# Mutating a minibinder against a CheW-like domain

The surface that this binder covers on its target, a CheW-like domain-containing protein from Clostridia, is formed mainly by helical turns and loops. It presents two phenylalanines, several aliphatic side chains and a positively charged patch. The binder is a helical protein of 94 residues. All structures and binding changes described here come from computational assessment of predicted interfaces, not from measurement.

Target sequence: MQKLVNLTPHPVILVGNDGRVVDIIPKSENPLRLPEITAPLGEINGVPIIRKTLDPAASFALLPPFEQETYYIVSLPVALVIRRPDFLVPDDLVRDEKDRVIGCRRFAVVV

Starting binder: DKDAEEFKEYAKQSKEVFLADLKILKPSLSEEKKKKLSKIIDDYFEKVGKLADKDSDVIEVLEVDGEKFEASKKELEKKGIGNYPKKLLLKILK

The two are predicted to dock like this:
Amino acid sequence: MQKLVNLTPHPVILVGNDGRVVDIIPKSENPLRLPEITAPLGEINGVPIIRKTLDPAASFALLPPFEQETYYIVSLPVALVIRRPDFLVPDDLVRDEKDRVIGCRRFAVVV
Amino acid sequence: DKDAEEFKEYAKQSKEVFLADLKILKPSLSEEKKKKLSKIIDDYFEKVGKLADKDSDVIEVLEVDGEKFEASKKELEKKGIGNYPKKLLLKILK
Repeated sequence: MQKLVNLTPHPVILVGNDGRVVDIIPKSENPLRLPEITAPLGEINGVPIIRKTLDPAASFALLPPFEQETYYIVSLPVALVIRRPDFLVPDDLVRDEKDRVIGCRRFAVVV
Repeated sequence: DKDAEEFKEYAKQSKEVFLADLKILKPSLSEEKKKKLSKIIDDYFEKVGKLADKDSDVIEVLEVDGEKFEASKKELEKKGIGNYPKKLLLKILK
């Protein structure tokens, strides 16, 4: 059985096509967030503008190791930056009547 | 023989993931550093790949970028093949 490690800040709720909850994958203690460096860039109409860039070394240090039989659930912004075949993104989101995400039906890999 | 093939595949996948992680660093690196890191990474994964035909608990002393470390298939599978090169790169980047 393959291991799923949820590195998002929320539980991942898997929903079947019939709308029933199939599984709930609890969040890890330390969700994966890629650190940023900010610097001033000026203003527009009196509103400050900052430059945000990824902190390369700090981000690299936080990435989980590749492990056999292990997949990591990450946020879409993380997967777009770190194109790993073992990074899964919740996809086909299920929402309630208030447009709040209550689960997902599948995972996506960003390559 | 079957264990050797599984380890070779694990090492190959580990290298692919490591190179994917490394892309985050490349825009901030000089061409000289990119070449140095590429050589270190290729050397490490080549030497680790040669462990595939060894018994799982046999400890070898490997040397990469002038740094010696002990490795066995058993420990690499437990700790992750990418662990040592990650530590080396973080030291080089400091």

In the starting design, the target's Phe60 is surrounded by Phe18, Asp21, Ile24 and Leu25 from binder helix 1 and by Lys86, Leu89 and Leu90 from helix 4. The binder's Tyr10, Gln13 and Val17 cover target Phe66. Asp21 also forms a salt bridge with target Arg84, while Lys86 hydrogen-bonds to the target backbone at Phe60, Ala61 and Leu63.

## Variant 1

Mutating glutamate 6 to lysine, valine 17 to phenylalanine, aspartate 21 to tyrosine and serine 28 to alanine gives a variant predicted to perform far worse than the starting design. No reliable binding arrangement emerges. Tyrosine cannot reproduce the salt bridge to target Arg84, which is one plausible cause.

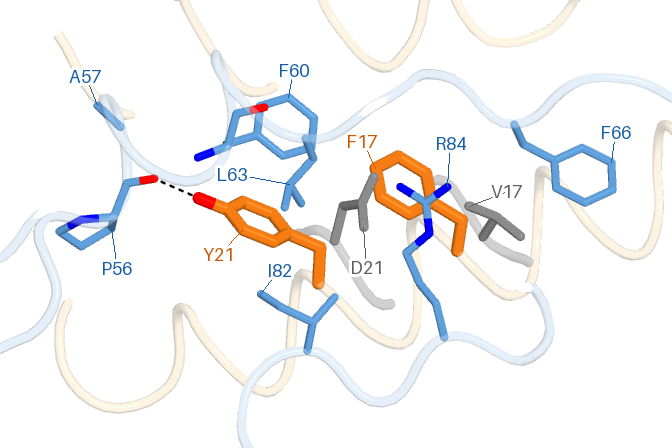
Aspartate 21 to tyrosine and valine 17 to phenylalanine, with old side chains gray, new ones orange and target residues, including Phe60, Phe66 and Arg84, blue. These views use one predicted model apiece and draw its polar contacts as dashes; some don't hold up in repeat predictions, and the text doesn't count them.

## Variant 2

Benchmarked against the starting design, glutamine 13 to tyrosine with serine 14 to tryptophan ranks far lower for predicted binding. The original residues lie against or just beside target Phe66. Two aromatic rings may crowd that space, although the complex is too uncertain to show this.

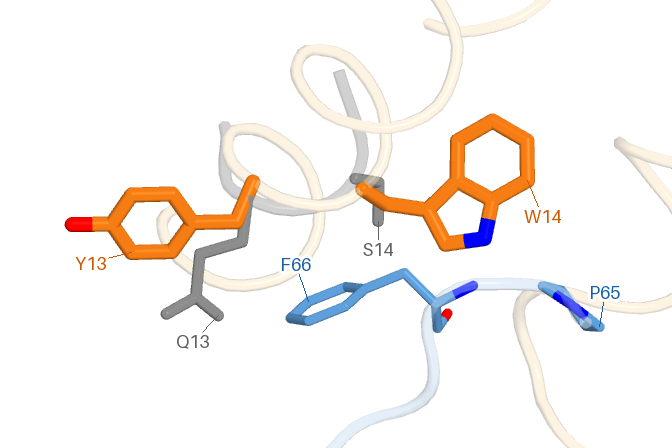
Glutamine 13 to tyrosine and serine 14 to tryptophan, beside target Pro65 and Phe66.

## Variant 3

Evaluated together, alanine 20 to glutamate and aspartate 21 to asparagine severely hurt modelled binding. The binder can no longer be placed with confidence. Asparagine keeps the shape of aspartate without its charge, and an acid one position earlier apparently cannot take over the pairing with target Arg84.

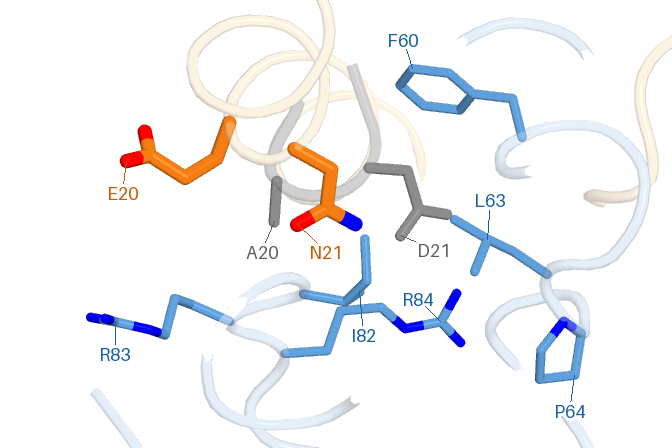
Aspartate 21 to asparagine and alanine 20 to glutamate, near target Arg83 and Arg84.

## Variant 4

According to the model, glutamate 6 to lysine, leucine 22 to glycine, isoleucine 24 to leucine and lysine 86 to asparagine greatly weaken the interface. Its geometry is left unresolved. Asparagine may be too short to reach the target backbone as Lys86 does, and glycine may destabilize helix 1.

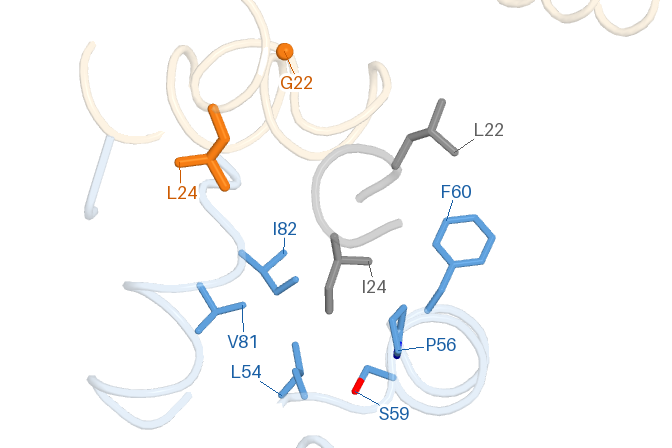
Isoleucine 24 to leucine and leucine 22 to glycine, overlaid on the earlier pose near target Leu54 and Phe60.

## Variant 5

With valine 17 to leucine, phenylalanine 18 to isoleucine, leucine 22 to isoleucine and leucine 89 to methionine, the binder is expected to perform far worse. It shifts on the target and gains contacts, including a hydrogen bond from its Tyr10 to the backbone of target Phe66. However, Ile24 leaves target Leu54 and Phe60, and Lys86 loses its hydrogen bond to Phe60. These losses seem to outweigh the gains.

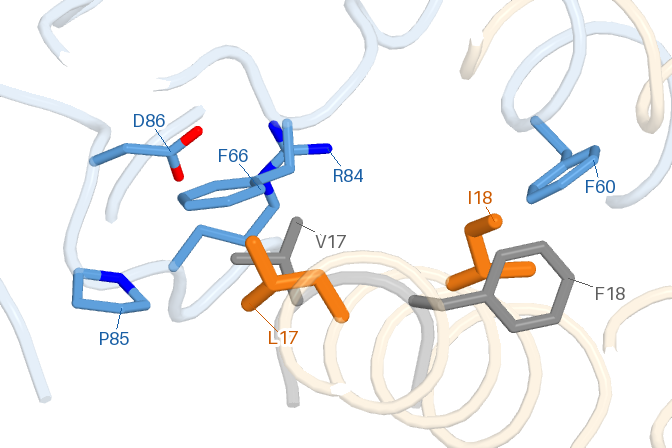
Valine 17 to leucine and phenylalanine 18 to isoleucine, with target Phe60, Phe66 and Pro85.

## Variant 6

Compared with the starting design, tyrosine 10 to isoleucine, aspartate 21 to tyrosine, isoleucine 24 to tyrosine and leucine 89 to methionine rank far lower for computed binding. No dependable complex results. The charge facing target Arg84 is removed, and the new rings may fit poorly beside target Phe60.

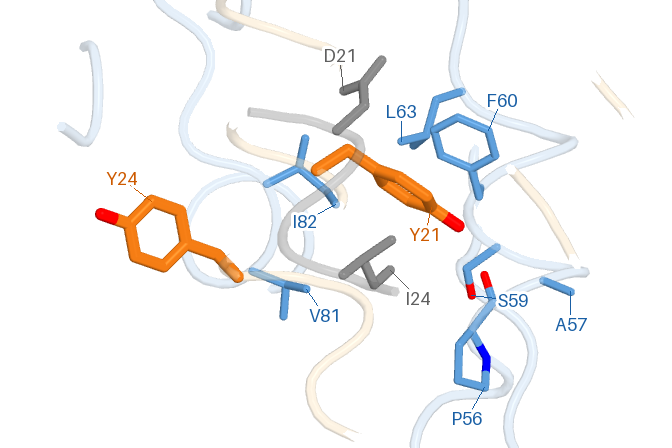
Isoleucine 24 and aspartate 21, each to tyrosine, overlaid on the earlier pose near target Phe60 and Ile82.

## Variant 7

Assessed jointly, glutamine 13 to leucine, valine 17 to alanine, leucine 19 to glutamate and lysine 26 to glutamate help predicted binding. All four mutations are carried forward in the best design so far.

Leu13 offers target Phe66 a nonpolar partner in place of an amide, which plausibly suits the ring better. The smaller Ala17 gives up Phe66 but stays against target Arg84, while Glu19 and Glu26 make no persistent target contact. Elsewhere, binder Leu22 and Asn83 settle against target Phe60 and Pro65, respectively, and Lys86 loses its hydrogen bond to target Ala61. The individual contributions cannot be separated.

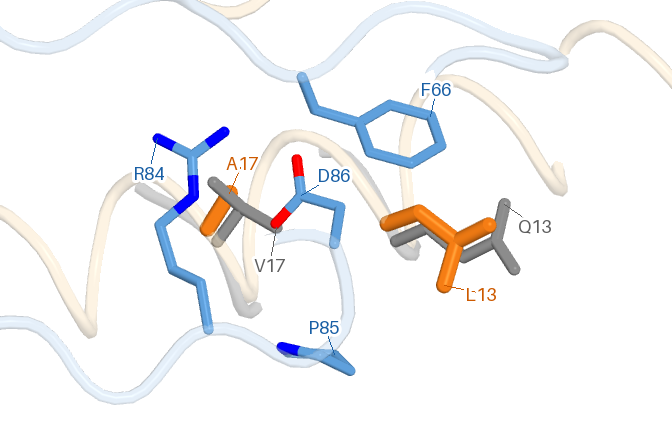
Valine 17 to alanine and glutamine 13 to leucine, beside target Phe66 and Arg84.

## Variant 8

The model indicates that leucine 22 to valine and glutamate 77 to isoleucine strengthen the interface, and both join the best design so far. Val22 maintains contact with target Phe60, while Ile77 in helix 3 grazes target Gln68, where the glutamate had no lasting contact. Binder Tyr10 now reaches target Glu67, Ala17 meets target Phe66 and Lys86 recovers its bond to target Ala61, although binder Asn83 leaves target Pro65. The benefit may thus come from subtle repacking across the interface.

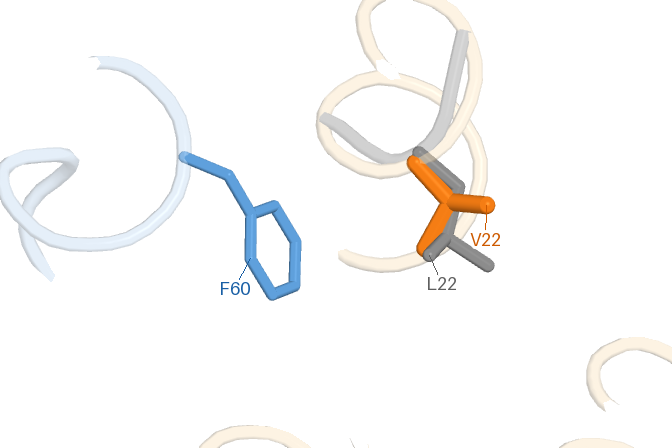
Leucine 22 to valine, beside target Phe60.

## Variant 9

A variant combining alanine 17 to aspartate, aspartate 21 to tyrosine, valine 22 to leucine and aspartate 65 to asparagine is predicted to perform far worse than the best design so far. Its placement is uncertain. Although position 17 adjoins target Arg84, an acid there does not appear to compensate for losing Asp21.

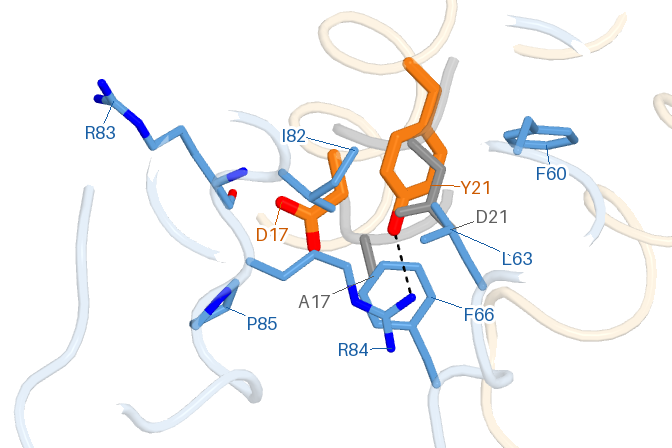
Aspartate 21 to tyrosine and alanine 17 to aspartate, with target Phe60, Phe66 and Arg84.

## Variant 10

Against the best design so far, tyrosine 10 to tryptophan, leucine 13 to phenylalanine, alanine 20 to leucine and aspartate 21 to phenylalanine rank far lower for modelled binding. No clear binding mode remains. Extra hydrophobic bulk seems a poor substitute for the salt bridge to target Arg84.

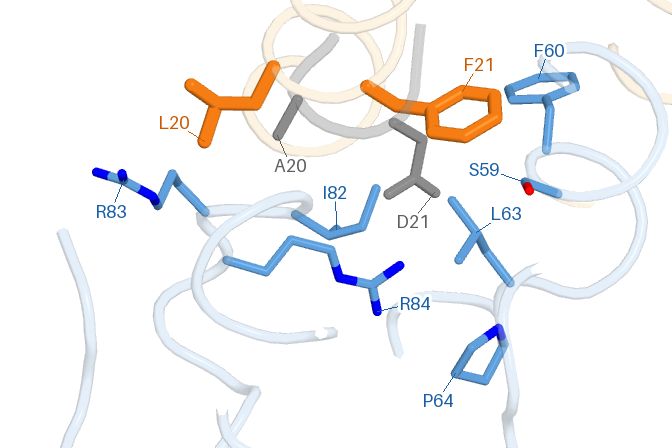
Aspartate 21 to phenylalanine and alanine 20 to leucine, overlaid on the earlier pose near target Phe60 and Arg84.

## Variant 11

Taken together, tyrosine 10 to aspartate, alanine 17 to tryptophan, isoleucine 24 to leucine and lysine 86 to tryptophan sharply reduce predicted binding. The complex is poorly defined. Likely causes include removing the ring that covers target Phe66, Glu67 and Gln68, and the amine suited to the target's backbone carbonyls.

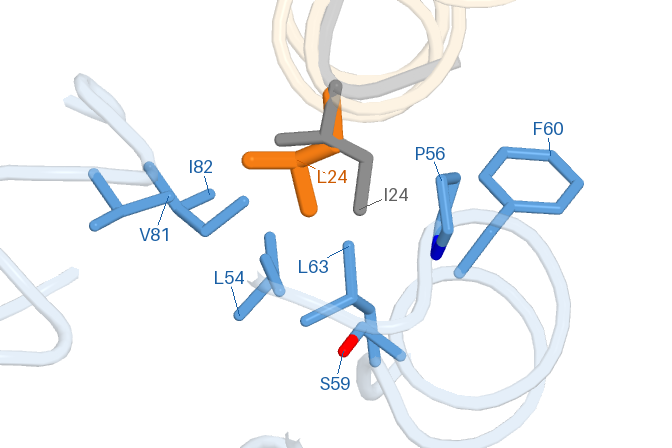
Isoleucine 24 to leucine, overlaid on the earlier pose near target Leu54, Phe60 and Ile82.

## Variant 12

In the model, isoleucine 24 to glutamate with leucine 89 to phenylalanine weakens the interface considerably. Glu24 keeps target Leu54 and Ile82 and adds Val81, but loses Ser59 and Phe60. Phe89, like the leucine, rests on target Phe60. Placing a carboxylate among nonpolar side chains is probably the larger penalty.

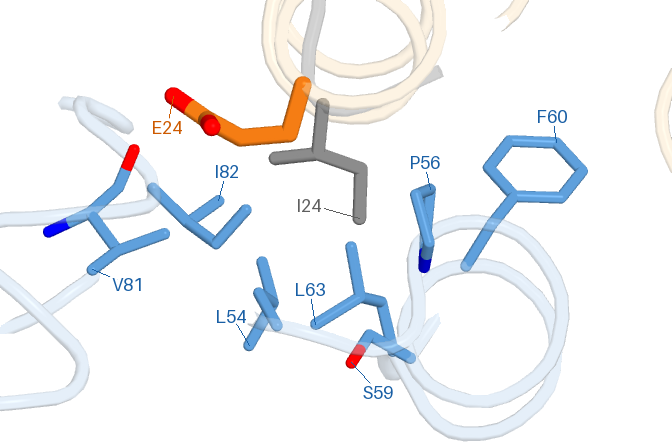
Isoleucine 24 to glutamate, among target Leu54, Val81 and Ile82.

## Variant 13

Carrying aspartate 21 to tryptophan and valine 22 to phenylalanine, the binder is expected to perform far worse against the target. It adopts no trustworthy orientation. The salt bridge is no longer possible, and two large rings may overfill the space around target Phe60.

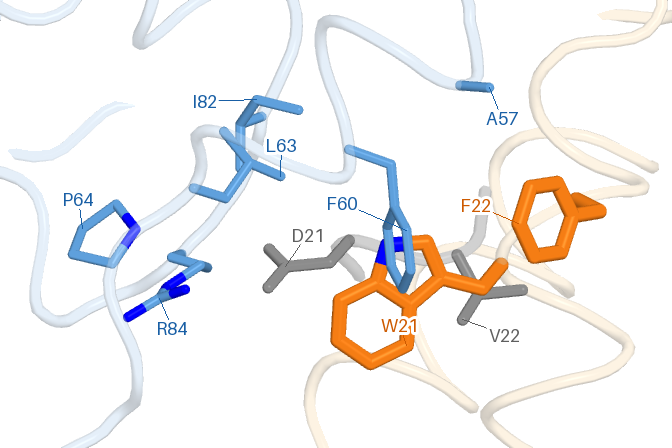
Aspartate 21 to tryptophan and valine 22 to phenylalanine, overlaid on the earlier pose near target Phe60 and Arg84.

## Variant 14

Relative to the best design so far, leucine 13 to methionine, alanine 17 to methionine, phenylalanine 18 to aspartate and leucine 90 to phenylalanine rank far lower for computed binding. The new contacts cannot be established. Asp18 is a reasonable suspect, since it replaces an aromatic partner of target Phe60 with a charge.

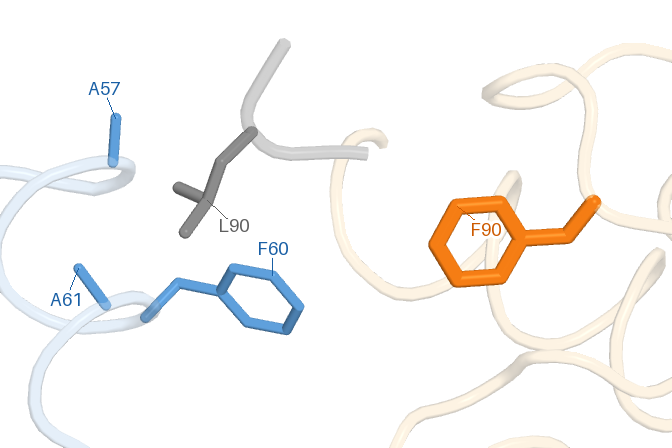
Leucine 90 to phenylalanine, overlaid on the earlier pose near target Ala57, Phe60 and Ala61.

## Variant 15

Evaluated as a pair, alanine 17 to glutamate and leucine 89 to tyrosine badly hurt predicted binding. No convincing complex forms, even with Asp21 retained. Glutamate could in principle pair with target Arg84, but larger, more polar side chains may disturb the packing on target Phe66 and Phe60.

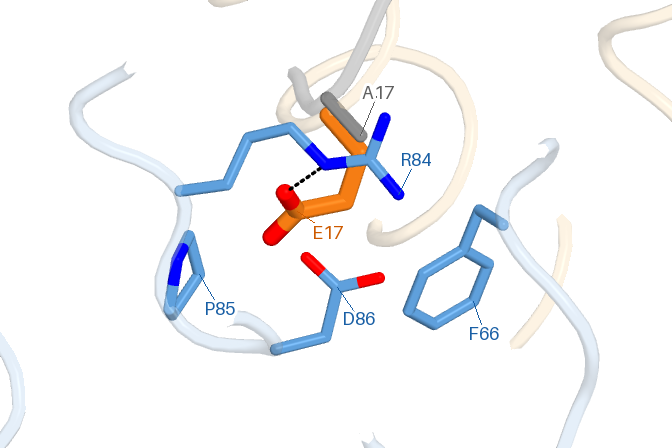
Alanine 17 to glutamate, beside target Phe66 and Arg84.

## Variant 16

The model suggests that leucine 13 to tryptophan, alanine 20 to isoleucine, isoleucine 24 to tyrosine and isoleucine 77 to leucine weaken the interface. Trp13 stays on target Phe66, Leu77 still only brushes target Gln68, and Ile20 engages target Arg84. Tyr24, however, trades target Leu54, Ser59 and Phe60 for Val81 and Arg83, and binder Ala17 loses its contacts. The larger residues seem to displace useful packing, despite gains elsewhere.

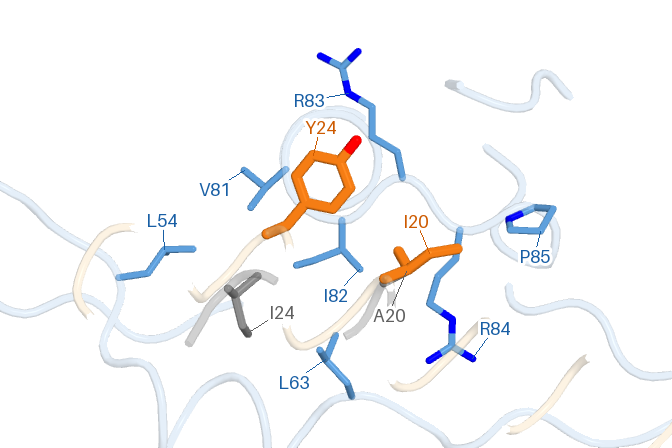
Isoleucine 24 to tyrosine and alanine 20 to isoleucine, near target Val81, Ile82, Arg83 and Arg84.

## Variant 17

Mutating tyrosine 10 to leucine, leucine 13 to glycine, serine 14 to isoleucine and valine 22 to alanine gives far worse predicted performance. Leu10 retains only target Gln68, while Gly13 and Ala22 scarcely reach target Phe66 and Phe60, respectively. Ile14 now lies against Phe66, but apparently cannot offset the lost coverage.

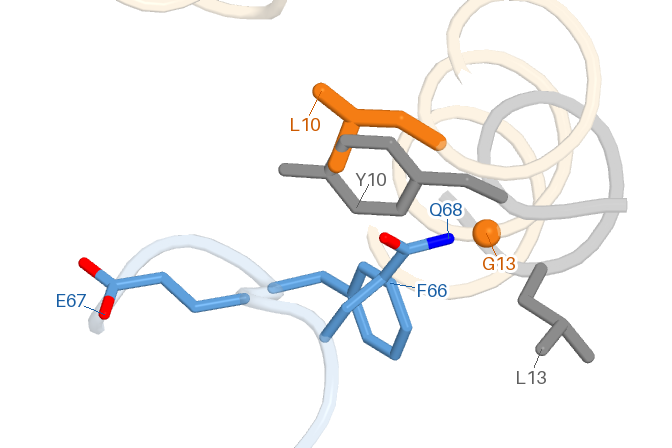
Tyrosine 10 to leucine and leucine 13 to glycine, with target Phe66, Glu67 and Gln68.

## Variant 18

Benchmarked against the best design so far, aspartate 21 to leucine with lysine 86 to isoleucine ranks far lower for modelled binding. The binder's position becomes indeterminate. Aliphatic side chains can supply neither the salt bridge nor the hydrogen bonds to the target backbone, which probably help orient the binder.

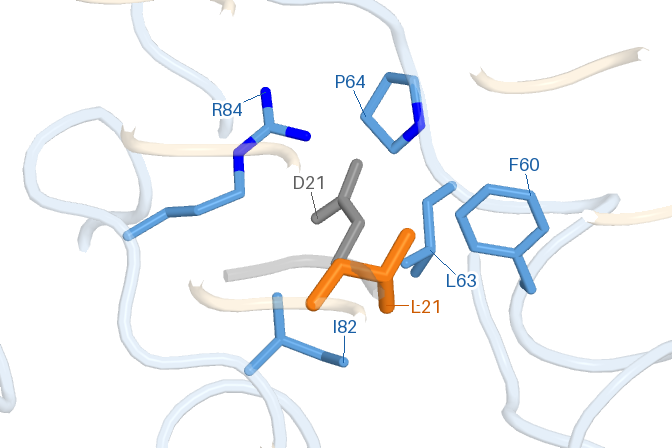
Aspartate 21 to leucine, overlaid on the earlier pose near target Phe60, Leu63 and Arg84.

## Variant 19

Assessed in combination, glutamate 6 to lysine, valine 22 to alanine, leucine 25 to isoleucine and leucine 90 to tyrosine greatly hurt computed binding. Lys6 remains peripheral, and Ile25 preserves contact with target Pro56 and Phe60. Ala22 nearly loses Phe60, however, Tyr90 leaves target Phe60 and Ala61, and binder Lys86 no longer hydrogen-bonds to Ala61. A looser enclosure of Phe60 is the likely explanation.

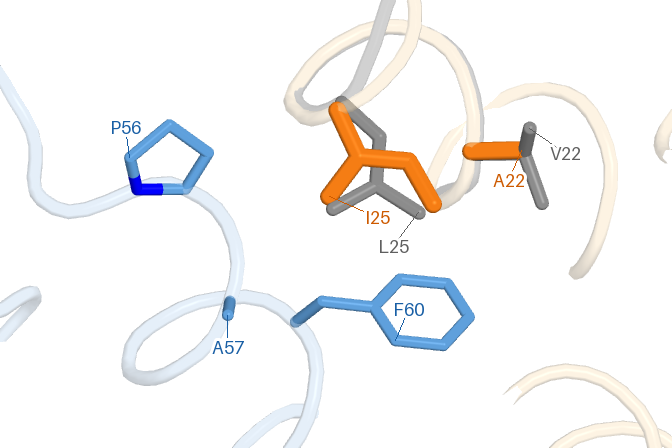
Leucine 25 to isoleucine and valine 22 to alanine, beside target Pro56 and Phe60.

## The best design and what the predictions favor

The best design overall is variant 8, which carries glutamine 13 to leucine, valine 17 to alanine, leucine 19 to glutamate, leucine 22 to valine, lysine 26 to glutamate and glutamate 77 to isoleucine. It ranks far above the start for predicted binding, and its interface is modelled with confidence.

Final binder: DKDAEEFKEYAKLSKEAFEADVKILEPSLSEEKKKKLSKIIDDYFEKVGKLADKDSDVIEVLEVDGEKFEASKKELIKKGIGNYPKKLLLKILK

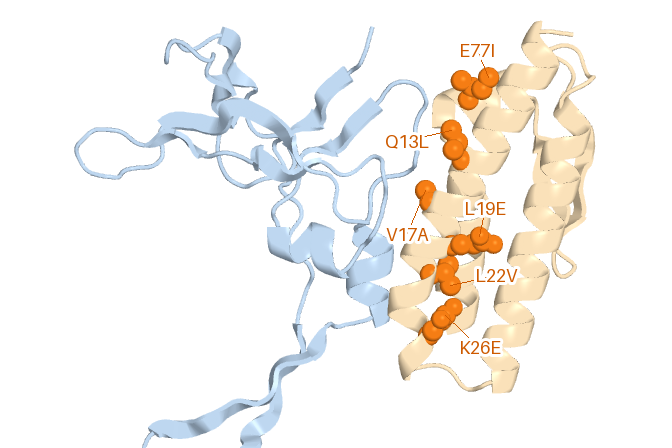
The final complex, with the target pale blue, the binder pale orange and side chains that differ from the start as orange spheres.

Because every variant combines mutations, preferences at single positions remain inferences. The predictions favor two polar anchors on the binder: an aspartate at 21 for target Arg84, and a lysine at 86 for the target backbone. No variant replacing either yields a reliable complex.

Around target Phe60, they favor a close nonpolar enclosure of binder Phe18, Val22, Leu25, Leu89 and Leu90, with Ile24 extending to target Leu54 and Ile82. Target Phe66 appears best served by a tyrosine at binder position 10, a leucine at 13 and a small residue at 17. The changes to avoid, on this evidence, are acids at 17, 18 or 24, very small residues at 13 or 22, and additional aromatic bulk within the interface.